# A nanobody against ribosome-binding factor A

The target is ribosome-binding factor A from Synergistales.

Target sequence: MDKLRVERVNKEMMREISEFLLNNTKDPTLKKAVITEVRCTNDLSLAKVYFTSIDKSELEEIGKSLNNLAGALSGIVCRQMRLRIAPKLVFVVDDSEDRAQRIEALLNKIAQENPKDDKDDEGSHE

Starting nanobody, numbered sequentially along the chain: QVQLVESGGGLVQVGGSLRLSCVVSGSVSSIQGLGWYRQAPGKRREMVADIYPGDITDYAGSVKGRFTISRDNAKKTSYLQMNNVKPEDTGVYYCRLTTARYYWGQGTQVTVSS

This is the structural model for those sequences.
Amino acid sequence: MDKLRVERVNKEMMREISEFLLNNTKDPTLKKAVITEVRCTNDLSLAKVYFTSIDKSELEEIGKSLNNLAGALSGIVCRQMRLRIAPKLVFVVDDSEDRAQRIEALLNKIAQENPKDDKDDEGSHE
Amino acid sequence: QVQLVESGGGLVQVGGSLRLSCVVSGSVSSIQGLGWYRQAPGKRREMVADIYPGDITDYAGSVKGRFTISRDNAKKTSYLQMNNVKPEDTGVYYCRLTTARYYWGQGTQVTVSS
């Protein structure tokens, strides 16, 4: 029950963040970000926002830009979702090796639309 | 070249305490997070604790209230204070550094005995 509620919040938060980045930034670095998953704590005090990019070489710069925006995004998400308290957002590079199987339909479609990039498995480790 | 060196693992009695340390060496351009993960036999590696810039922390539910992650930026070190340990805390503990990629230490064994 609580798990299903948090999963609904995760999906909605992912949608709100993705829409904001697409529609409300002129920063070309942020437009390259692909949000792949959101994991909130049960009390909604923290949301880990996983991201990737078709071009893996840009992940460091994208991450810096996303985390610089985290406070503003927290407020926007809180307002749009009518949350009692704004969750802290942290943006973390997606561990693509382990997570590709769970998000493969969305992420792989986006990656396959940019054929110049080969996917490297640098950050995944098991 | 980035290296992570864990220390502080070993044998600890149920209800006891243990402190793990992880020193990050080498040139690191941008740190997004430091964390501790563990793997018990036959299980997948799982998150124990993460710490992010601004001292934002996250804990697995099974360790919250018992374990504390902290960091010392000057020493490029993260710490995991494990209090009131239980048999289910037994496993190999790995330090993780998150930048634009993930770096892992070799792991340190923690064994909780009665």

Every structure here is computed, and every verdict on binding comes from a prediction of the interface, not a measurement.

## CDR2 and CDR1 at the target's strands and helix

The first mutant is Asp50Phe in the nanobody's CDR2, where the aspartate forms a salt bridge with Lys48 on a target strand. Its predicted grip is far looser than that of the starting sequence, which remains the working design. No reliable binding mode emerges, probably because a bulky, neutral ring cannot replace the carboxylate as the lysine's partner.

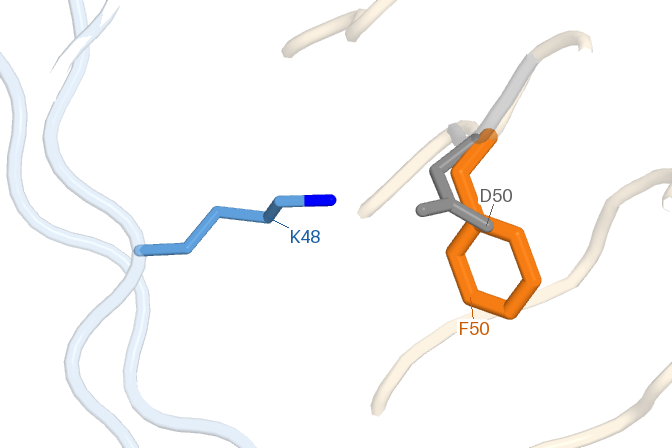
Asp50Phe beside target Lys48, overlaid on the earlier pose, with the old side chain gray, the new one orange and target residues blue. Dashes in these pictures mark polar contacts in a single prediction; some don't hold up in repeat predictions, and the text doesn't count them.

The next mutant pairs Asp50Tyr with Gln32Ile in CDR1, where the glutamine hydrogen-bonds to the backbone of target Val93. Given both mutations, it is expected to fall far short of the working design. Its placement on the target is uncertain. Each mutation removes a polar interaction, so either could be responsible.

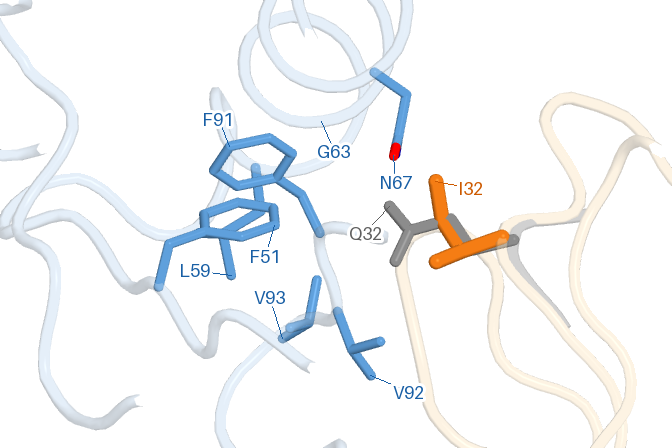
Gln32Ile overlaid on the earlier pose, with target residues including Phe91, Val92 and Val93.

Ser30Gln in CDR1 comes with Thr99Asn in CDR3. Ser30 rests against Glu60 on a target helix, while Thr99 only grazes target Val93. The predicted affinity trails the working design's by a wide margin. There is no dependable pose to inspect, and the modest original contacts do not explain so large a loss.

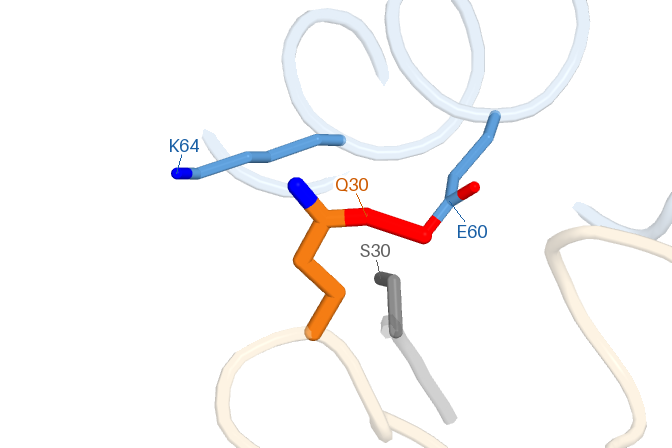
Ser30Gln with target Glu60 and Lys64.

Gln32Ile now appears alone, replacing the residue that bonds to the target's Val93 backbone. The modelled grip is looser than before. The nanobody shifts, and the isoleucine merely brushes target Asn67 and Phe91. An exposed stretch of strand backbone offers hydrogen bonds that a hydrocarbon side chain cannot make, which likely accounts for the loss.

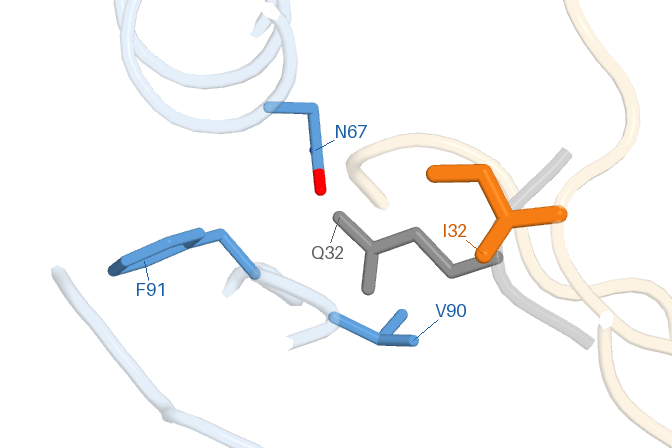
Gln32Ile near target Asn67, Val90 and Phe91, with the old binder overlaid on the new pose.

## CDR3 between Leu59 and Asp95

Ala100Pro changes a CDR3 residue that lies against Leu59 and Glu60 of the target helix. With this mutation, the nanobody is expected to bind less well than the working design. It finds no convincing pose. Proline restricts the backbone and removes its amide hydrogen, so it may disturb the shape of this short loop.

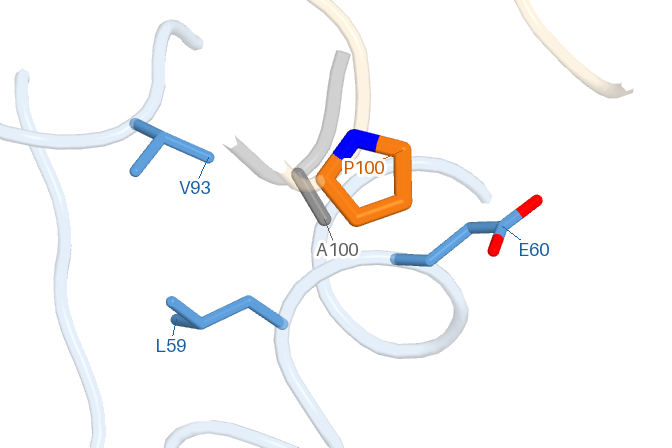
Ala100Pro overlaid on the earlier pose, with target Leu59, Glu60 and Val93.

Gln32Leu and Tyr102Asn replace two residues that hydrogen-bond to the target's Val93 backbone; Tyr102, in CDR3, also leans on Val93 and Asp95. The computed affinity falls far below the working design's. The complex is too uncertain to read. Leucine cannot make the glutamine's bond and asparagine lacks the tyrosine's reach, so both may contribute.

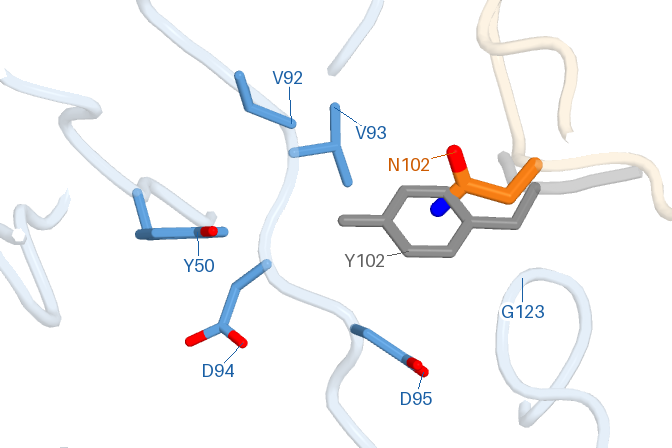
Tyr102Asn overlaid on the earlier pose, with target residues including Val93, Asp94 and Asp95.

Pro53Gly alters a CDR2 position with no consistent target contact, and Ala100Ser replaces the alanine against target Leu59 and Glu60. The predicted grip is tighter than before, and this mutant becomes the working design. Gly53 makes no lasting contact either, and Ser100 only skims target Leu59, Glu60 and Val93, so the contacts do not explain the gain. The loops may settle more comfortably, but neither mutation can be credited alone.

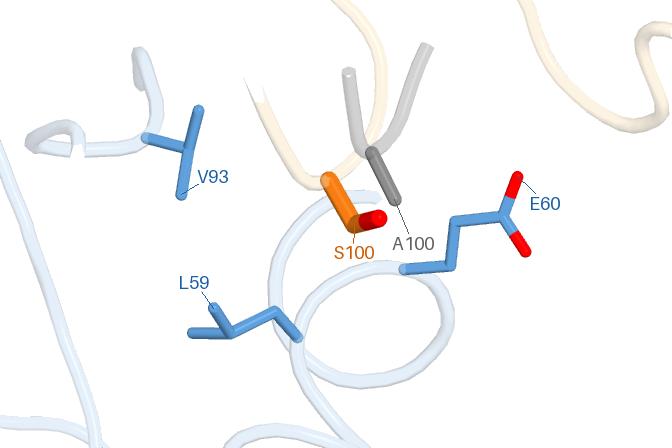
Ala100Ser with target Leu59, Glu60 and Val93.

## Around the charges of Glu60, Glu97 and Lys48

On this new background, Ser29Tyr in CDR1 is combined with Asp50Tyr. Ser29 hydrogen-bonds to target Glu60, and Asp50 pairs with target Lys48. Given the two tyrosines, the mutant is expected to fall well short of the working design. No trustworthy pose results. Losing the Asp50 salt bridge could be enough, as Asp50Phe suggests, so this says little about position 29.

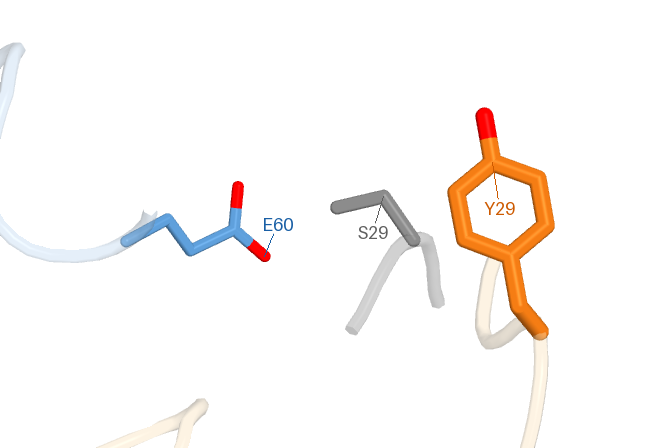
Ser29Tyr overlaid on the earlier pose, beside target Glu60.

Arg101Leu replaces a CDR3 arginine that, in the working design, forms a salt bridge with target Glu97. The predicted affinity trails that of the working design. The leucine settles against target Lys56, Leu59 and Val93, and the pose moves. The nanobody's Gln32 gains contact with Lys64 and a hydrogen bond to Asn67, and its Asp58 presses against Lys48. However, Ser29 loses its bond to Glu60, and Tyr102 loses both its bond and its packing with Val93. The new contacts apparently do not repay those given up.

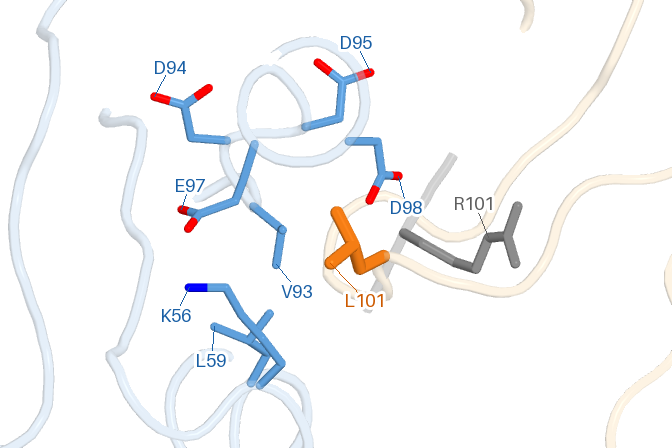
Arg101Leu with target residues including Lys56, Leu59, Val93 and Glu97.

Tyr52Asp changes the CDR2 ring that covers Lys48, Val90 and Val92 on the target's sheet. The modelled grip is far looser than before, and the nanobody has no well-defined position. A negative charge near the lysine might look attractive, but aspartate probably leaves the valines uncovered and puts a carboxylate beside a hydrophobic surface.

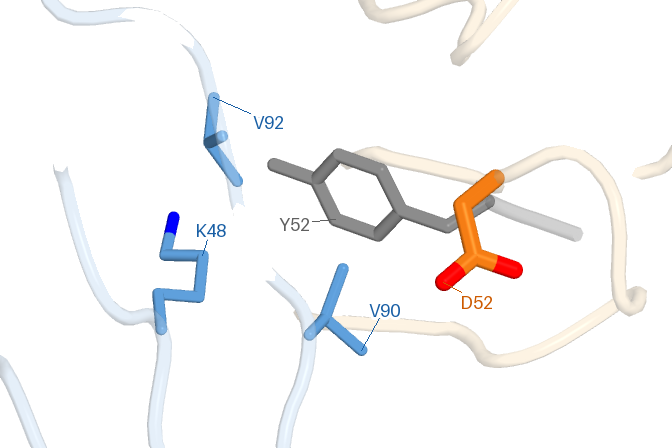
Tyr52Asp overlaid on the earlier pose, with target Lys48, Val90 and Val92.

Ser29Arg is paired with Asp58Gln. Ser29 bonds to target Glu60, while Asp58 in CDR2 sits against target Leu46 and makes another salt bridge to Lys48. This mutant is expected to bind far less well than the working design. No credible pose shows whether the arginine could pair with Glu60. Neutralizing Asp58 is a plausible cause, though the two effects cannot be separated.

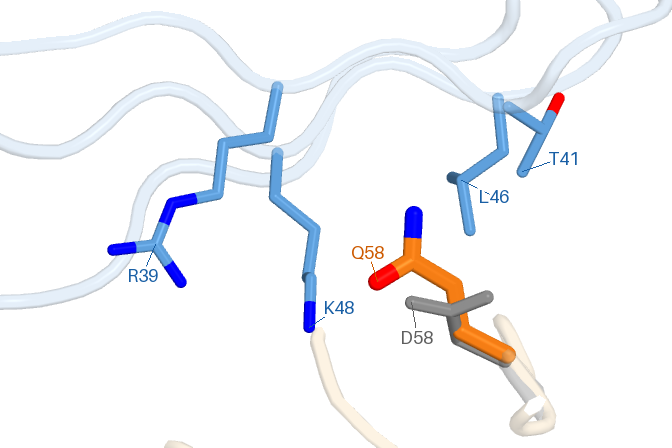
Asp58Gln overlaid on the earlier pose, with target Arg39, Thr41, Leu46 and Lys48.

## The helix face and the stretch from Phe91 to Asp95

Ser30Trp replaces the serine that lies against target Glu60 and, in the working design, hydrogen-bonds to it through its own backbone. The predicted affinity exceeds that of the working design, and the tryptophan is carried forward. Its ring spreads over target Glu60, Gly63, Lys64 and Val93. The pose adjusts, and the nanobody's Ile56 loses contact with target Lys88. Gly63 has no side chain, which likely leaves room for a flat ring to lie on the helix and reach the neighbouring strand. The earlier Ser30Gln offered no such ring, although it also came with another mutation.

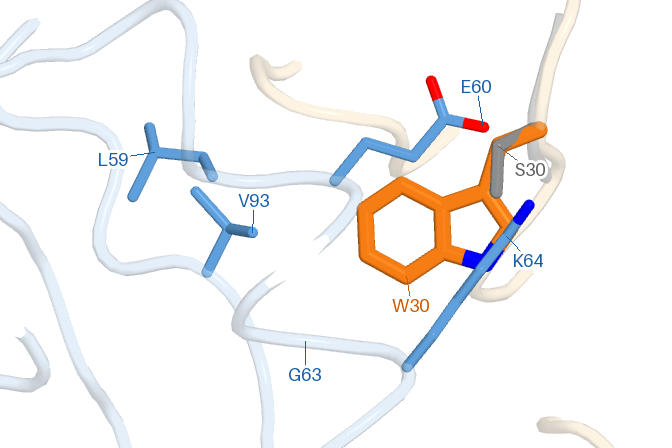
Ser30Trp with target Leu59, Glu60, Gly63, Lys64 and Val93, with the old binder overlaid on the new pose.

Asp58Ser and Tyr102Ser are then made together. Asp58 engages target Leu46 and Lys48. Tyr102 bonds to the target's Val93 backbone, rests on Asp95 and bonds to that residue through its own backbone. The computed grip is much looser than before. Ser58 hardly reaches Leu46 and Lys48, Ser102 only grazes Asp95, and in the shifted pose Trp30 leaves Val93. Shortening both side chains seems to release two separate anchors.

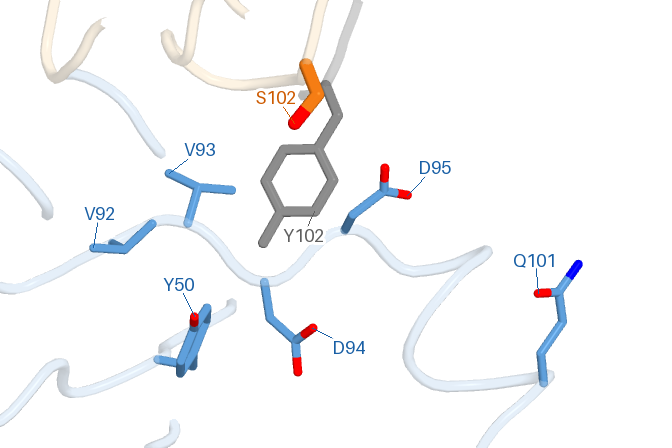
Tyr102Ser with target residues including Tyr50, Val93 and Asp95.

Tyr102Gln changes only the tyrosine that holds target Val93 and Asp95. Given this single mutation, binding is expected to fall far short of the working design's. The glutamine still lies against Asp95, but the hydrogen bonds to Val93 and Asp95 are gone. Polarity alone is apparently insufficient; the rigid ring probably supplies the reach and geometry those bonds need.

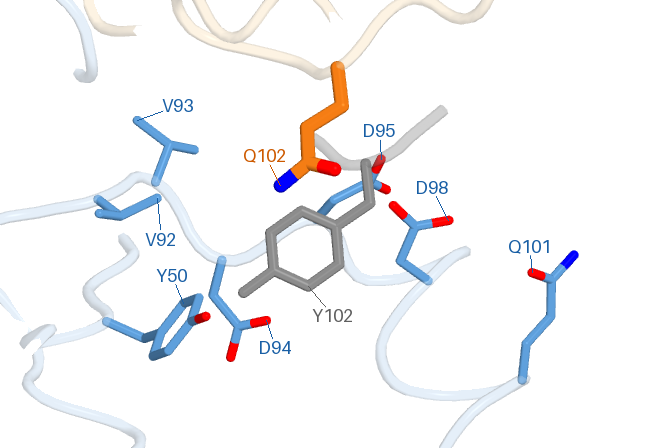
Tyr102Gln with target residues including Val92, Val93 and Asp95.

Asp50Trp accompanies Arg101Tyr. Asp50 still pairs with target Lys48, whereas Arg101 now makes only glancing contact with target Val93 and Asp95. The predicted affinity lags far behind the working design's, and no secure pose is found. This fits the other aromatic replacements of Asp50, though Arg101Tyr may add to the loss.

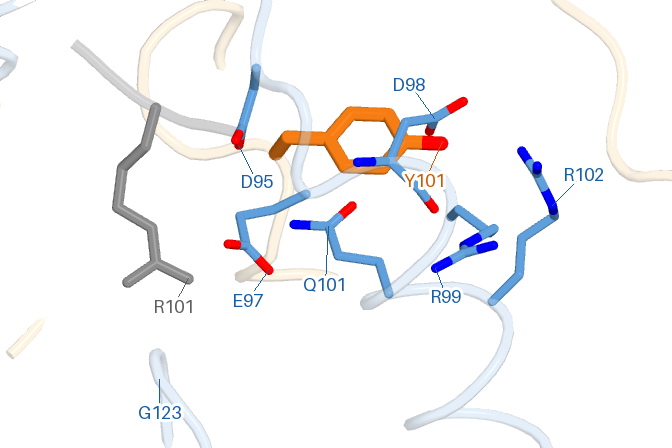
Arg101Tyr overlaid on the earlier pose, with target residues including Asp95, Glu97 and Asp98.

Thr98Leu alters a CDR3 residue that just brushes target Val92. The modelled grip is far looser than before. The binding mode becomes uncertain, and so light a contact does not explain why. The larger leucine may crowd the interface or reshape the base of the loop.

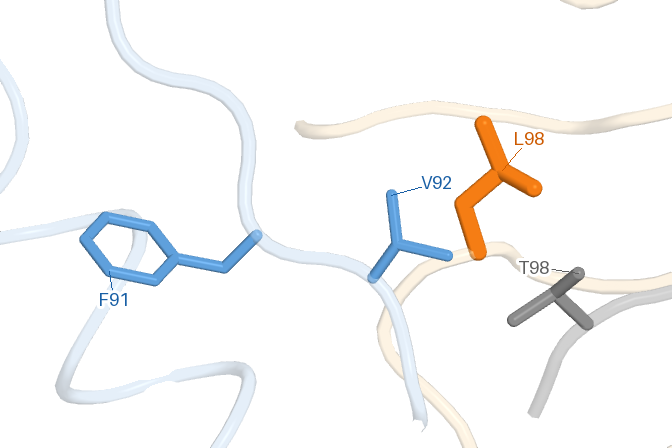
Thr98Leu with target Phe91 and Val92.

Asp50Phe returns with Tyr102His, changing the partner of target Lys48 and the residue bonded to target Val93 and Asp95. The mutant is expected to fall far below the working design in binding. It yields no reliable pose. Since Asp50Phe alone gave a large predicted loss, this does not tell us whether histidine could stand in for tyrosine.

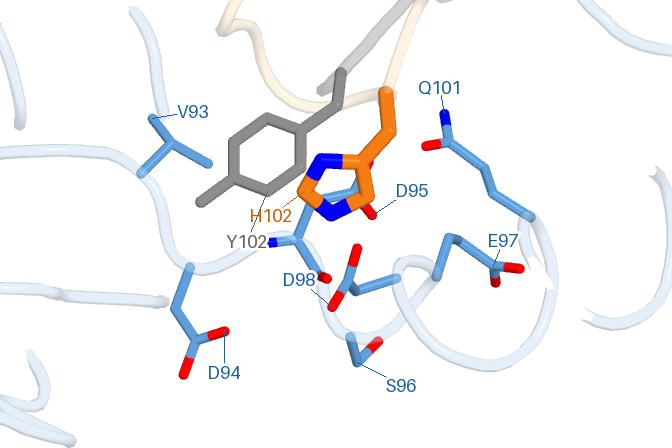
Tyr102His overlaid on the earlier pose, with target residues including Val93, Asp95 and Glu97.

## The interface as a whole

The best design carries Ser30Trp, Pro53Gly and Ala100Ser. It is predicted to bind far better than the starting nanobody, and its interface is modelled with confidence.

Final sequence: QVQLVESGGGLVQVGGSLRLSCVVSGSVSWIQGLGWYRQAPGKRREMVADIYGGDITDYAGSVKGRFTISRDNAKKTSYLQMNNVKPEDTGVYYCRLTTSRYYWGQGTQVTVSS

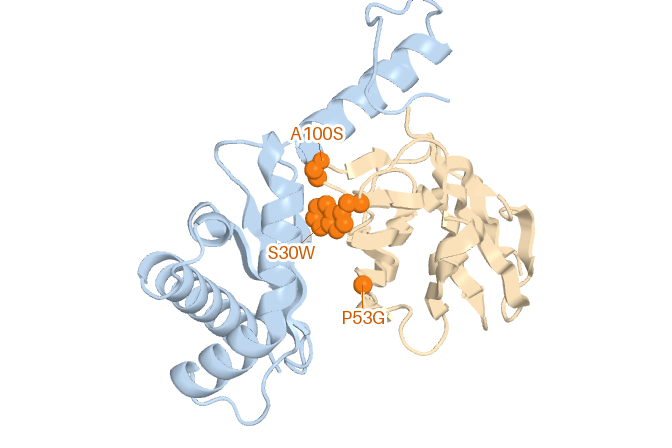
The whole final complex, with the target pale blue, the nanobody pale orange and the side chains that differ from the start as orange spheres.

On the target's sheet, the predictions favor acidic side chains at nanobody positions 50 and 58 to pair with Lys48. Beside them belongs hydrophobic cover, with Tyr52 over target Val90 and Val92, and Ile56 against target Leu46 and Val90. The evidence is direct for Asp50 and Tyr52, while Asp58 changed only alongside other mutations and Ile56 was never varied.

Along the target's backbone, they favor well-placed hydrogen bonds: from the nanobody's Gln32 to Phe91 and Val93, and from its Tyr102 to Val93 and Asp95. On the helix, they favor a broad ring at nanobody position 30, lying over target Gly63 and Lys64, with Ser29 bonded to Glu60 and a small residue at position 100 against Leu59. Gly53 and Ser100 are supported only as a pair. The nanobody's framework Arg44 sits near the like charge of target Arg102, a possible liability that remains untested.

The predictions argue against aromatic rings at nanobody position 50, aspartate at 52, aliphatic side chains at 32, smaller polar substitutes for Tyr102, proline at 100, and leucine at 98 or 101. Overall, they favor adding surface over the target's helix while preserving the salt bridges to Lys48 and the hydrogen bonds to the Val93 backbone.